# Mutations in a minibinder against a MaoC family dehydratase

Target, a MaoC family dehydratase from Pseudomonadota: MADYYLEDFEPGHTYTSATHTISNEEALDFARRYDPQYFHLDPVAARDSVFGGLVLGGFQTAALAWALVLKTGMFDKSALAGIGLDELRWHKPVRPGDSLRCDFTLLDARVSRSHTDRGVARFRYEVKNQRDETVLSLIMIQMLRRRPGLVGA

Starting binder, 88 residues: SPADEADAEAIIAALMRGDPRNAVAIALQIVANNPDNLEAALERLKNVMAQASEAAKKGDEETQKNMEEVKKSVEERLRERGIDVSFN

Computed backbone of the complex, before any changes:
């Protein structure tokens, strides 16, 4: 029911995820492993930063964008591979306690000429916070299966 | 909660765009987002679906009908995963 194959997405149509509220624990865990800067790790020291307090690393927000979209379950049967991303921009700080969702819009899709059971889709992601502000945007490029029965007999 | 309100609004917005599949996806994602505490995830889902259902009552007949179909679809998908839930 919720599964989308390549042809189930409509060009120009915007889909949305449920929200995820960011815990302190998950923010610190990511920072310790992948982005160990004082304004991601130490809420007291972060007060003296240009952010005025603890903030998420931008790459964590990008990972969350991908997770928000995948956890819709819409790609569970169709996702084959992430190919790349374009035009990543960090627009606003994200903090522990923020609630994020991802709106994703199909820009275009094309069936593979060499493997007719799949194709490539490009989605514009816009990650929105609880104030409906875009905090991150990017174009995600991914390979998706076609719905069984649309490939040749 | 503000997250619950946002998810309920997203479900209704999807229905008003004529996209009940995205509405079902949003609802199911609430459970998937908290895999370590199913009880809490289901309580959140019940609250979100109640809010969405209340909002749908203010919509036209088609929106109300589609909201009922979304409830049944979510119940069916969760039952297939061994989760028994009912939305009022």
């Amino acid at each position: 029911m919720a599964d989308y194959y390549l042809e189930d997405f409509e060009p120009g149509h915007t889909y949305t995820s449920a929200t995820h509220t960011i815990s302190n624990e998950e923010a610190l865990d990511f920072a310790r492993r992948y982005d160990p800067q004082y304004f991601h790790l130490d809420p007291v020291a972060a007060r003296d930063s240009v952010f005025g307090g603890l903030v998420l690393g931008g790459f964590q927000t990008a990972a969350l964008a991908w997770a928000l979209v995948l956890k819709t379950g819409m790609f569970d049967k169709s996702a084959l591979a992430g190919i790349g991303l374009d035009e990543l921009r960090w627009h606003k700080p994200v903090r522990p306690g923020d609630s994020l969702r991802c709106d994703f819009t199909l820009l275009d899709a094309r069936v593979s000429r060499s493997h007719t059971d799949r194709g490539v889709a490009r989605f514009r992601y816009e990650v929105k916070n609880q104030r409906d502000e875009t905090v991150l945007s990017l174009i995600m490029i991914q390979m998706l299966r076609r719905r069984p029965g649309l490939v040749g007999a | 909660s503000p997250a619950d309100e946002a998810d309920a609004e997203a479900i209704i917005a999807a229905l008003m765009r004529g996209d009940p599949r995205n509405a079902v996806a949003i609802a199911l994602q609430i459970v998937a987002n908290n895999p370590d505490n199913l009880e809490a995830a289901l309580e959140r889902l019940k609250n979100v679906m109640a809010q969405a259902s209340e909002a749908a009552k203010k919509g036209d007949e088609e929106t109300q009908k589609n909201m009922e179909e979304v409830k049944k679809s979510v119940e069916e998908r969760l039952r297939e995963r061994g989760i028994d839930v009912s939305f009022n």

The site comprised a largely extended stretch of the target from His13 to Thr21, the N-terminal region around Tyr4 and Asp8, and a neighbouring patch formed by Leu68, Lys71, Thr72 and Met74. The binder met it mainly with its first two helices and the loop between them.

All structures and mutational effects were inferred from computed predictions, not measured. Each candidate was made from, and compared with, the best design up to that point (the reference), initially the starting binder.

## Asn22Asp

With Asn22Asp, the candidate was predicted to bind worse than the reference. Binder Asn22, in helix 2, had rested against target Tyr15 and hydrogen-bonded to Tyr4 and the backbone of Thr16. The candidate could not be placed reliably on the target. Aspartate has a similar shape but adds a charge and lacks the amide donor, which may have cost the Thr16 bond.

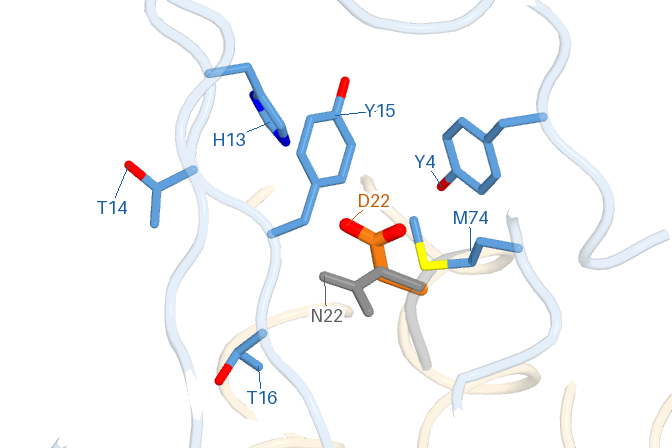
Asn22Asp overlaid on the reference pose, with the old side chain in gray, the new one in orange and target residues, including Tyr4, Tyr15 and Thr16, in blue. The close-ups each come from a single predicted structure, whose polar contacts are dashed; the description keeps to bonds found in a majority of the models.

## Ile26Asn + Asn33Thr

The predicted affinity conferred by Ile26Asn + Asn33Thr trailed that of the reference. In binder helix 2, Ile26 had lain against target Thr16 and Ala18, while Asn33 had hydrogen-bonded to the target's Thr19 backbone. No dependable binding mode emerged. A polar amide is plausibly a poor substitute for isoleucine's hydrocarbon surface, although either mutation could have been responsible.

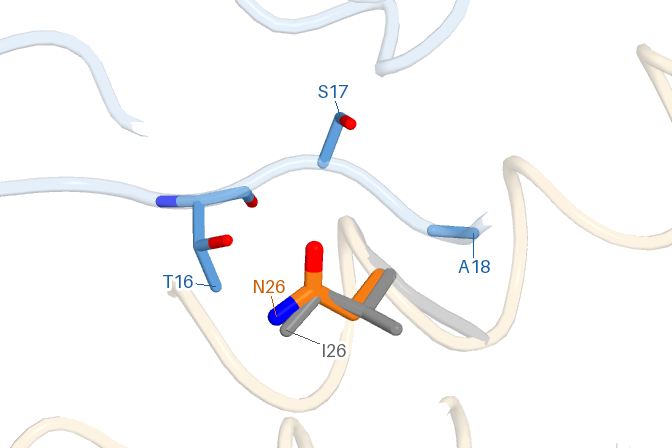
Ile26Asn overlaid on the reference pose, beside target Thr16, Ser17 and Ala18.

## Asp19Leu + Arg21Val

Asp19Leu + Arg21Val appeared detrimental to modelled binding. Asp19, in the binder's loop, had hydrogen-bonded to target Tyr4 and His13. Binder Arg21, in helix 2, had formed a salt bridge with target Asp8, bonded to the Asp3 backbone and leaned on Tyr4. The candidate's placement was uncertain, perhaps because neither aliphatic replacement could supply those polar interactions.

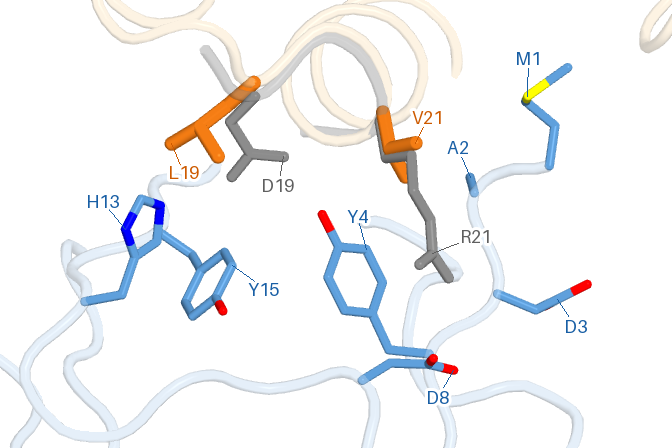
Asp19Leu + Arg21Val overlaid on the reference pose, near target Asp3, Tyr4, Asp8 and His13.

## Arg21Tyr + Ala32Leu

Introduced into the binder, Arg21Tyr + Ala32Leu compromised the computed affinity. The complex was poorly defined. Tyrosine could not reproduce arginine's salt bridge with target Asp8, and leucine added bulk in helix 2 where Ala32 had only grazed target Lys71. Either change may have contributed.

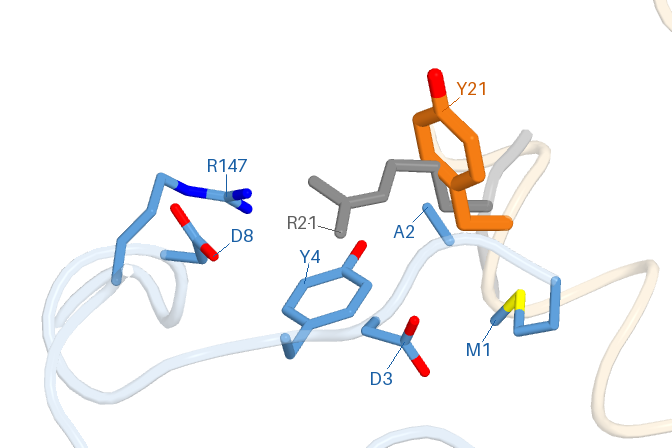
Arg21Tyr with target Asp3, Tyr4, Asp8 and Arg147.

## Val24Asp + Ile26Tyr

Once Val24Asp + Ile26Tyr was made, the binder was expected to grip the target more loosely than the reference did. Binder Val24, in helix 2, had made only glancing contact with target Met1, and the candidate found no convincing orientation. Tyrosine may have been too large for isoleucine's place against target Thr16 and Ala18, or the new aspartate may have unsettled the helix.

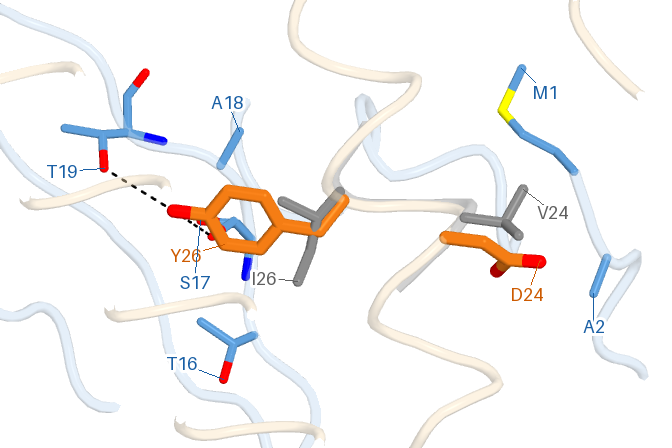
Val24Asp + Ile26Tyr with target Met1, Ala2, Thr16 and Ala18.

## Asp19Val

As for Asp19Val, the binder ended up with weaker predicted binding. Its position on the target was unresolved. Valine's side chain cannot accept hydrogen bonds from target Tyr4 or His13, so this single mutation suggested that the binder's loop needed a polar group here. The starting binder remained the reference.

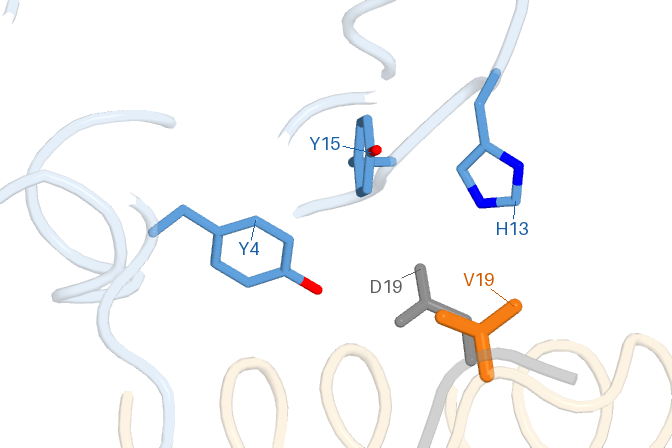
Asp19Val overlaid on the reference pose, beside target Tyr4, His13 and Tyr15.

## Arg17Lys

Arg17Lys appeared beneficial to predicted binding. Arg17, in binder helix 1, had hydrogen-bonded to the backbone of target Thr14. Lysine kept that bond and the positive charge, and also settled against target His13, possibly because its slimmer end fitted better beside the strand. This candidate became the reference.

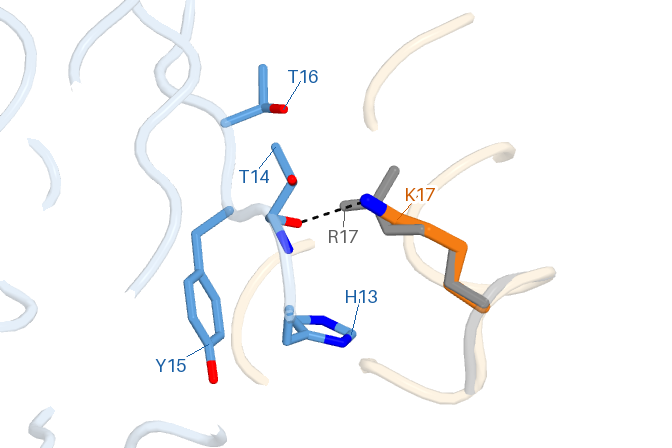
Arg17Lys with target His13, Thr14, Tyr15 and Thr16.

## Asp7Lys + Arg77Val

Introducing Asp7Lys + Arg77Val severely compromised the modelled affinity. Asp7, in binder helix 1, had contacted target Ala18 and hydrogen-bonded to both the backbone and side chain of Thr19. Binder Arg77, in helix 4, had merely brushed target Met1 and Ala2. No reliable complex was obtained. Loss of the carboxylate that held Thr19 was the likelier cause, though it was not tested alone.

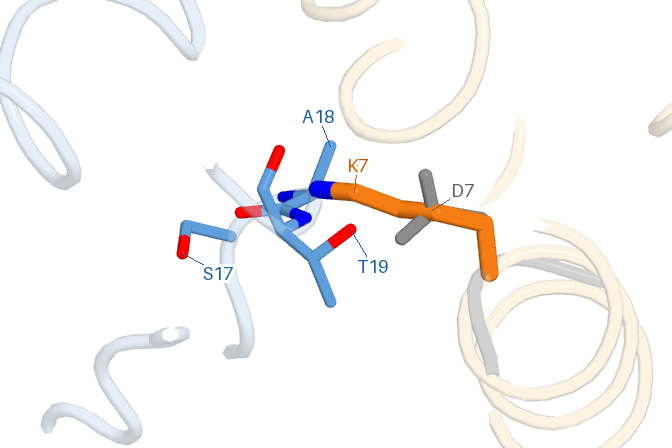
Asp7Lys overlaid on the reference pose, beside target Ser17, Ala18 and Thr19.

## Lys17Arg + Gln29Thr

With Lys17Arg + Gln29Thr in place, the binder was predicted to hold the target far more loosely than the reference did. Gln29, in binder helix 2, had sat among target Ser17, Ala18, Lys71 and Thr72, bridging the Ala18 and Leu68 backbones with hydrogen bonds. The candidate lacked a well-defined pose. It reversed the favorable change at position 17, and the β-branched threonine may also have suited this helical site poorly.

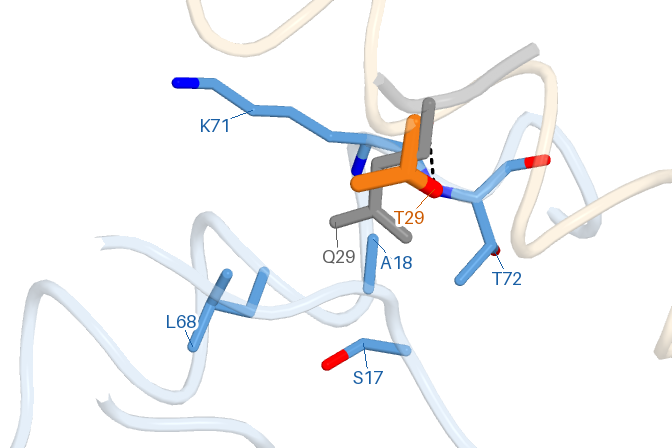
Gln29Thr with target Ser17, Ala18, Leu68, Lys71 and Thr72.

## Gln29Val + Arg77Met

With Gln29Val + Arg77Met, predicted binding ended up far worse. The binder could not be positioned with confidence. Valine, like threonine, branches close to the backbone and may have crowded target Ala18 and Thr72. Binder Arg77 had been peripheral, but an effect of its replacement could not be excluded.

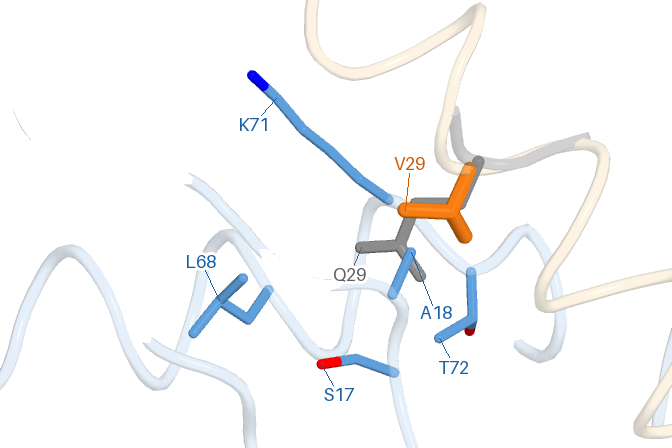
Gln29Val overlaid on the reference pose, among target Ala18, Leu68, Lys71 and Thr72.

## Ala3Thr + Gln29Lys

The computed affinity conferred by Ala3Thr + Gln29Lys fell far below that of the reference. Ala3, in binder helix 1, had only skimmed target Thr19, Thr21 and Ser99. The candidate's contacts could not be trusted, but lysine at position 29 would have brought a long, positive side chain near target Lys71. That seemed the more probable liability of the two.

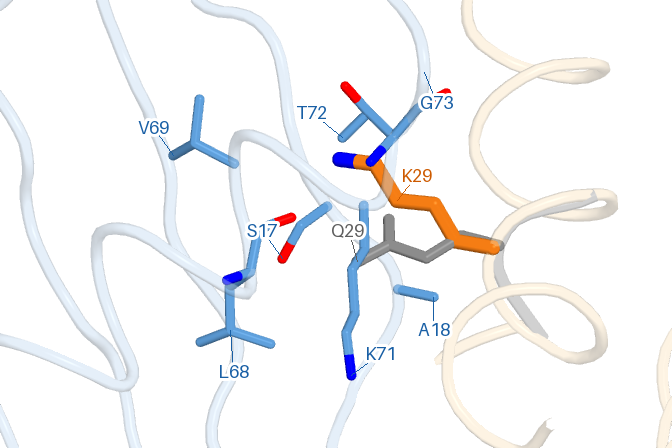
Gln29Lys overlaid on the reference pose, among target Ala18, Leu68, Lys71 and Thr72.

## Ala3Val + Glu61Pro

Ala3Val + Glu61Pro appeared to benefit modelled binding. Binder Val3 remained in only light contact with target Thr19, Thr21 and Ser99, and position 61, in helix 4, had no persistent target contact before or after. The contacts therefore did not explain the gain. Both mutations joined Arg17Lys in the reference.

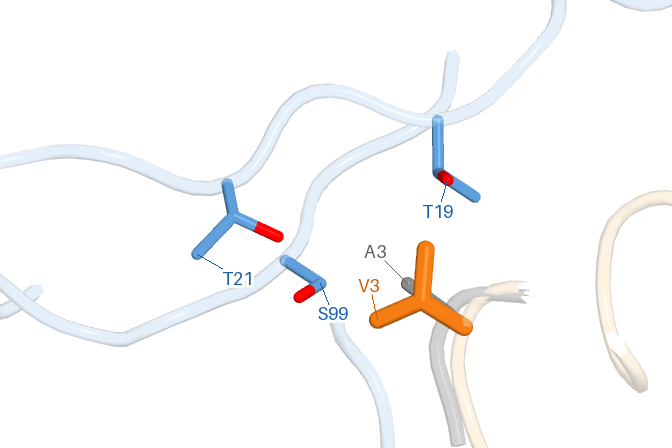
Ala3Val with target Thr19, Thr21 and Ser99.

## Asn22His + Gln29Gly

Introduced together, Asn22His + Gln29Gly improved the predicted affinity. Binder His22 preserved the hydrogen bonds to target Tyr4 and the Thr16 backbone, and lay against Thr16 as well as Tyr15. Binder Gly29 gave up glutamine's hydrogen bonds and scarcely reached the target. Elsewhere, binder Pro20 and Ala32 gained packing with target Met1 and Lys71, respectively. Binder Lys17 lost its bond to target Thr14, and binder Asp19 lost its bond to His13 and its packing with Tyr15.

The imidazole offered a broader surface that could still donate a hydrogen bond, and glycine may have let helix 2 settle differently, but neither effect was isolated. Gln29's bonds were dispensable in this context, hinting that the earlier replacements had suffered from shape or charge. This candidate became the reference.

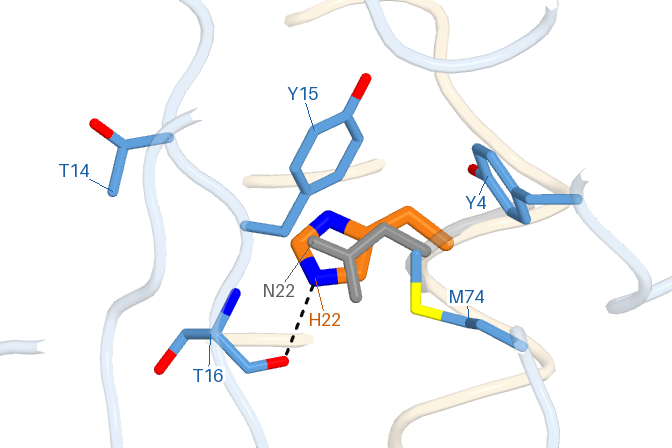
Asn22His with target Tyr4, Tyr15, Thr16 and Met74.

## Ala25Gly

Once Ala25Gly was made, the binder was expected to grip about as tightly as the reference. Ala25, in binder helix 2, had nestled against target Thr72 and Met74, whereas glycine only grazed Lys71 and Thr72. New contacts may have compensated: binder Lys17 and His22 met target His13 and Met74, respectively, and the backbone of binder Asn33 bonded to target His20. The mutation was not retained.

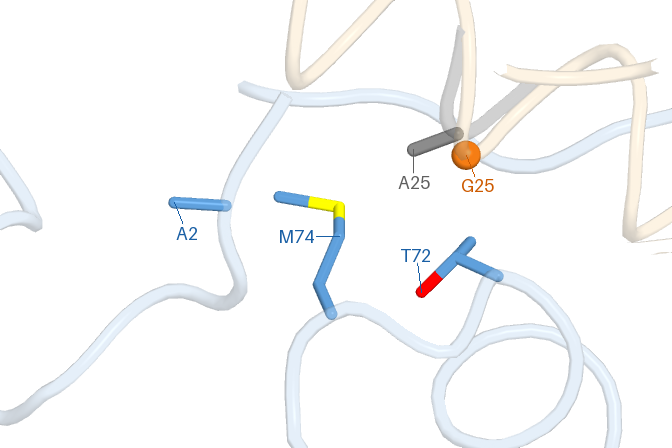
Ala25Gly with target Ala2, Thr72 and Met74.

## Arg21Lys + Ala25Val

As for Arg21Lys + Ala25Val, the candidate was predicted to bind far worse. No credible pose was found. Lysine kept the charge but lacked the guanidinium group suited to engaging both target Asp3 and Asp8, while valine may have been too bulky against target Thr72 and Met74. Their contributions could not be separated.

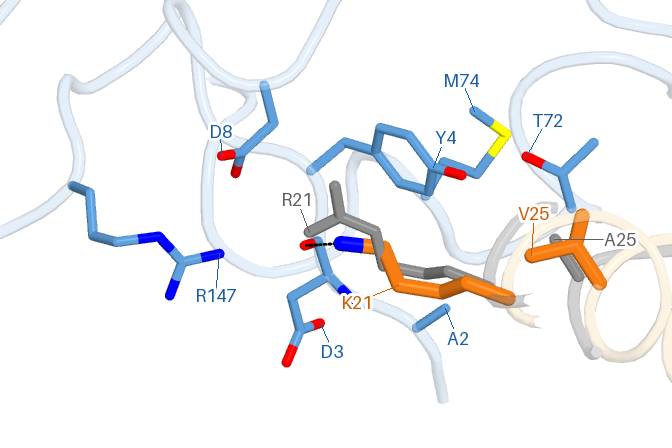
Arg21Lys + Ala25Val with target Asp3, Tyr4, Asp8, Thr72 and Met74.

## Arg21Ala + Ala25Ser

The modelled affinity conferred by Arg21Ala + Ala25Ser trailed that of the reference. Binder Ala21 still touched target Tyr4, but the Asp8 salt bridge and Asp3 hydrogen bond were gone, as was the packing of binder positions 20 and 21 against target Met1. Binder Ser25 maintained the contacts with target Thr72 and Met74, and binder Asn33 gained packing and a hydrogen bond with target His20. This pattern pointed to the missing arginine, without proving it responsible.

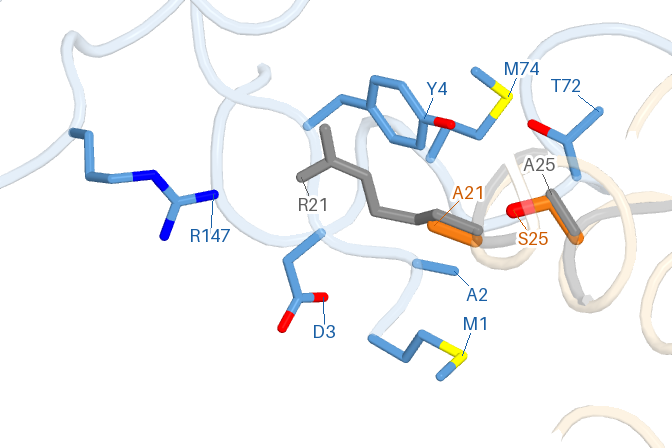
Arg21Ala + Ala25Ser with target Met1, Asp3, Tyr4, Thr72 and Met74.

## Arg44Gln + Arg81Lys

Arg44Gln + Arg81Lys appeared detrimental to computed binding. Arg44, in binder helix 3, had made a marginal contact with target Thr19 that glutamine did not sustain. Position 81, in helix 4, had no lasting target contact with either side chain. These small differences left the decline largely unexplained, and the reference was kept.

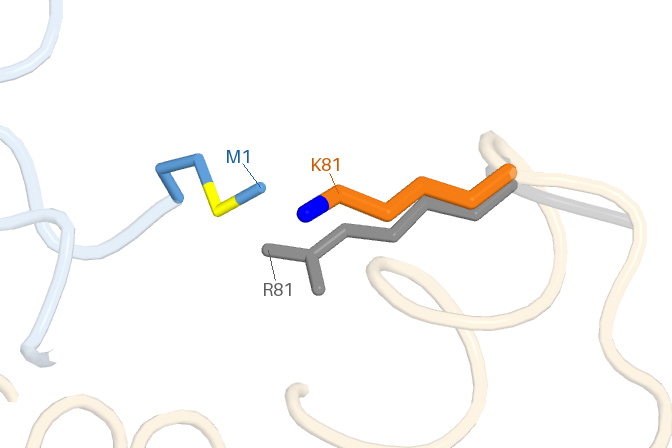
Arg81Lys with target Met1.

## Ala3Val + Arg17Lys + Asn22His + Gln29Gly + Glu61Pro

The best design overall carried these five mutations. It had a confidently modelled interface and was predicted to bind far better than the starting binder.

Final binder: SPVDEADAEAIIAALMKGDPRHAVAIALGIVANNPDNLEAALERLKNVMAQASEAAKKGDPETQKNMEEVKKSVEERLRERGIDVSFN

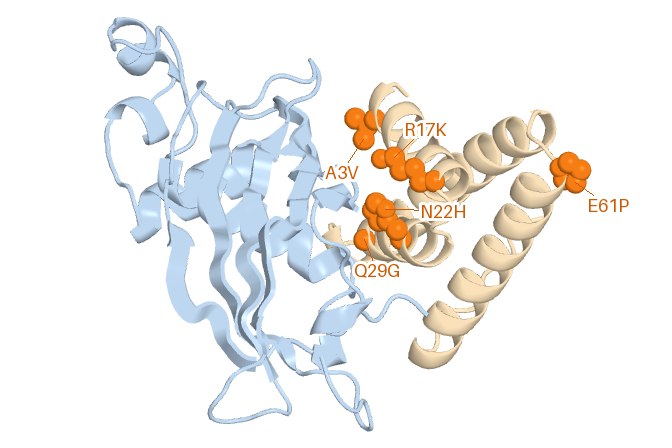
The final complex, with the target in pale blue, the binder in pale orange and side chains that differ from the start as orange spheres.

The predictions favored a binder that laid helix 2 across the site and secured it with polar side chains. These were Asp7 for target Thr19, Asp19 for target Tyr4, and Arg21 for target Asp8 and the Asp3 backbone. Binder position 22 was best served by a hydrogen-bond donor able to lie against target Tyr15 and Thr16, as histidine did.

Nonpolar packing came from binder Ile26 against target Thr16 and Ala18, supported by binder Pro20 and Val24 at the target's N terminus and Ala32 at target Lys71. Facing target Thr72, small residues were favored: alanine or glycine at binder position 25, and glycine at 29 when accompanied by His22.

The predictions argued most directly against aspartate at binder position 22 and valine at 19. With the lesser certainty of paired mutations, they also disfavored reversing the charge at 7, replacing Arg21 even with lysine, valine at 25, asparagine or tyrosine at 26, and β-branched residues or lysine at 29.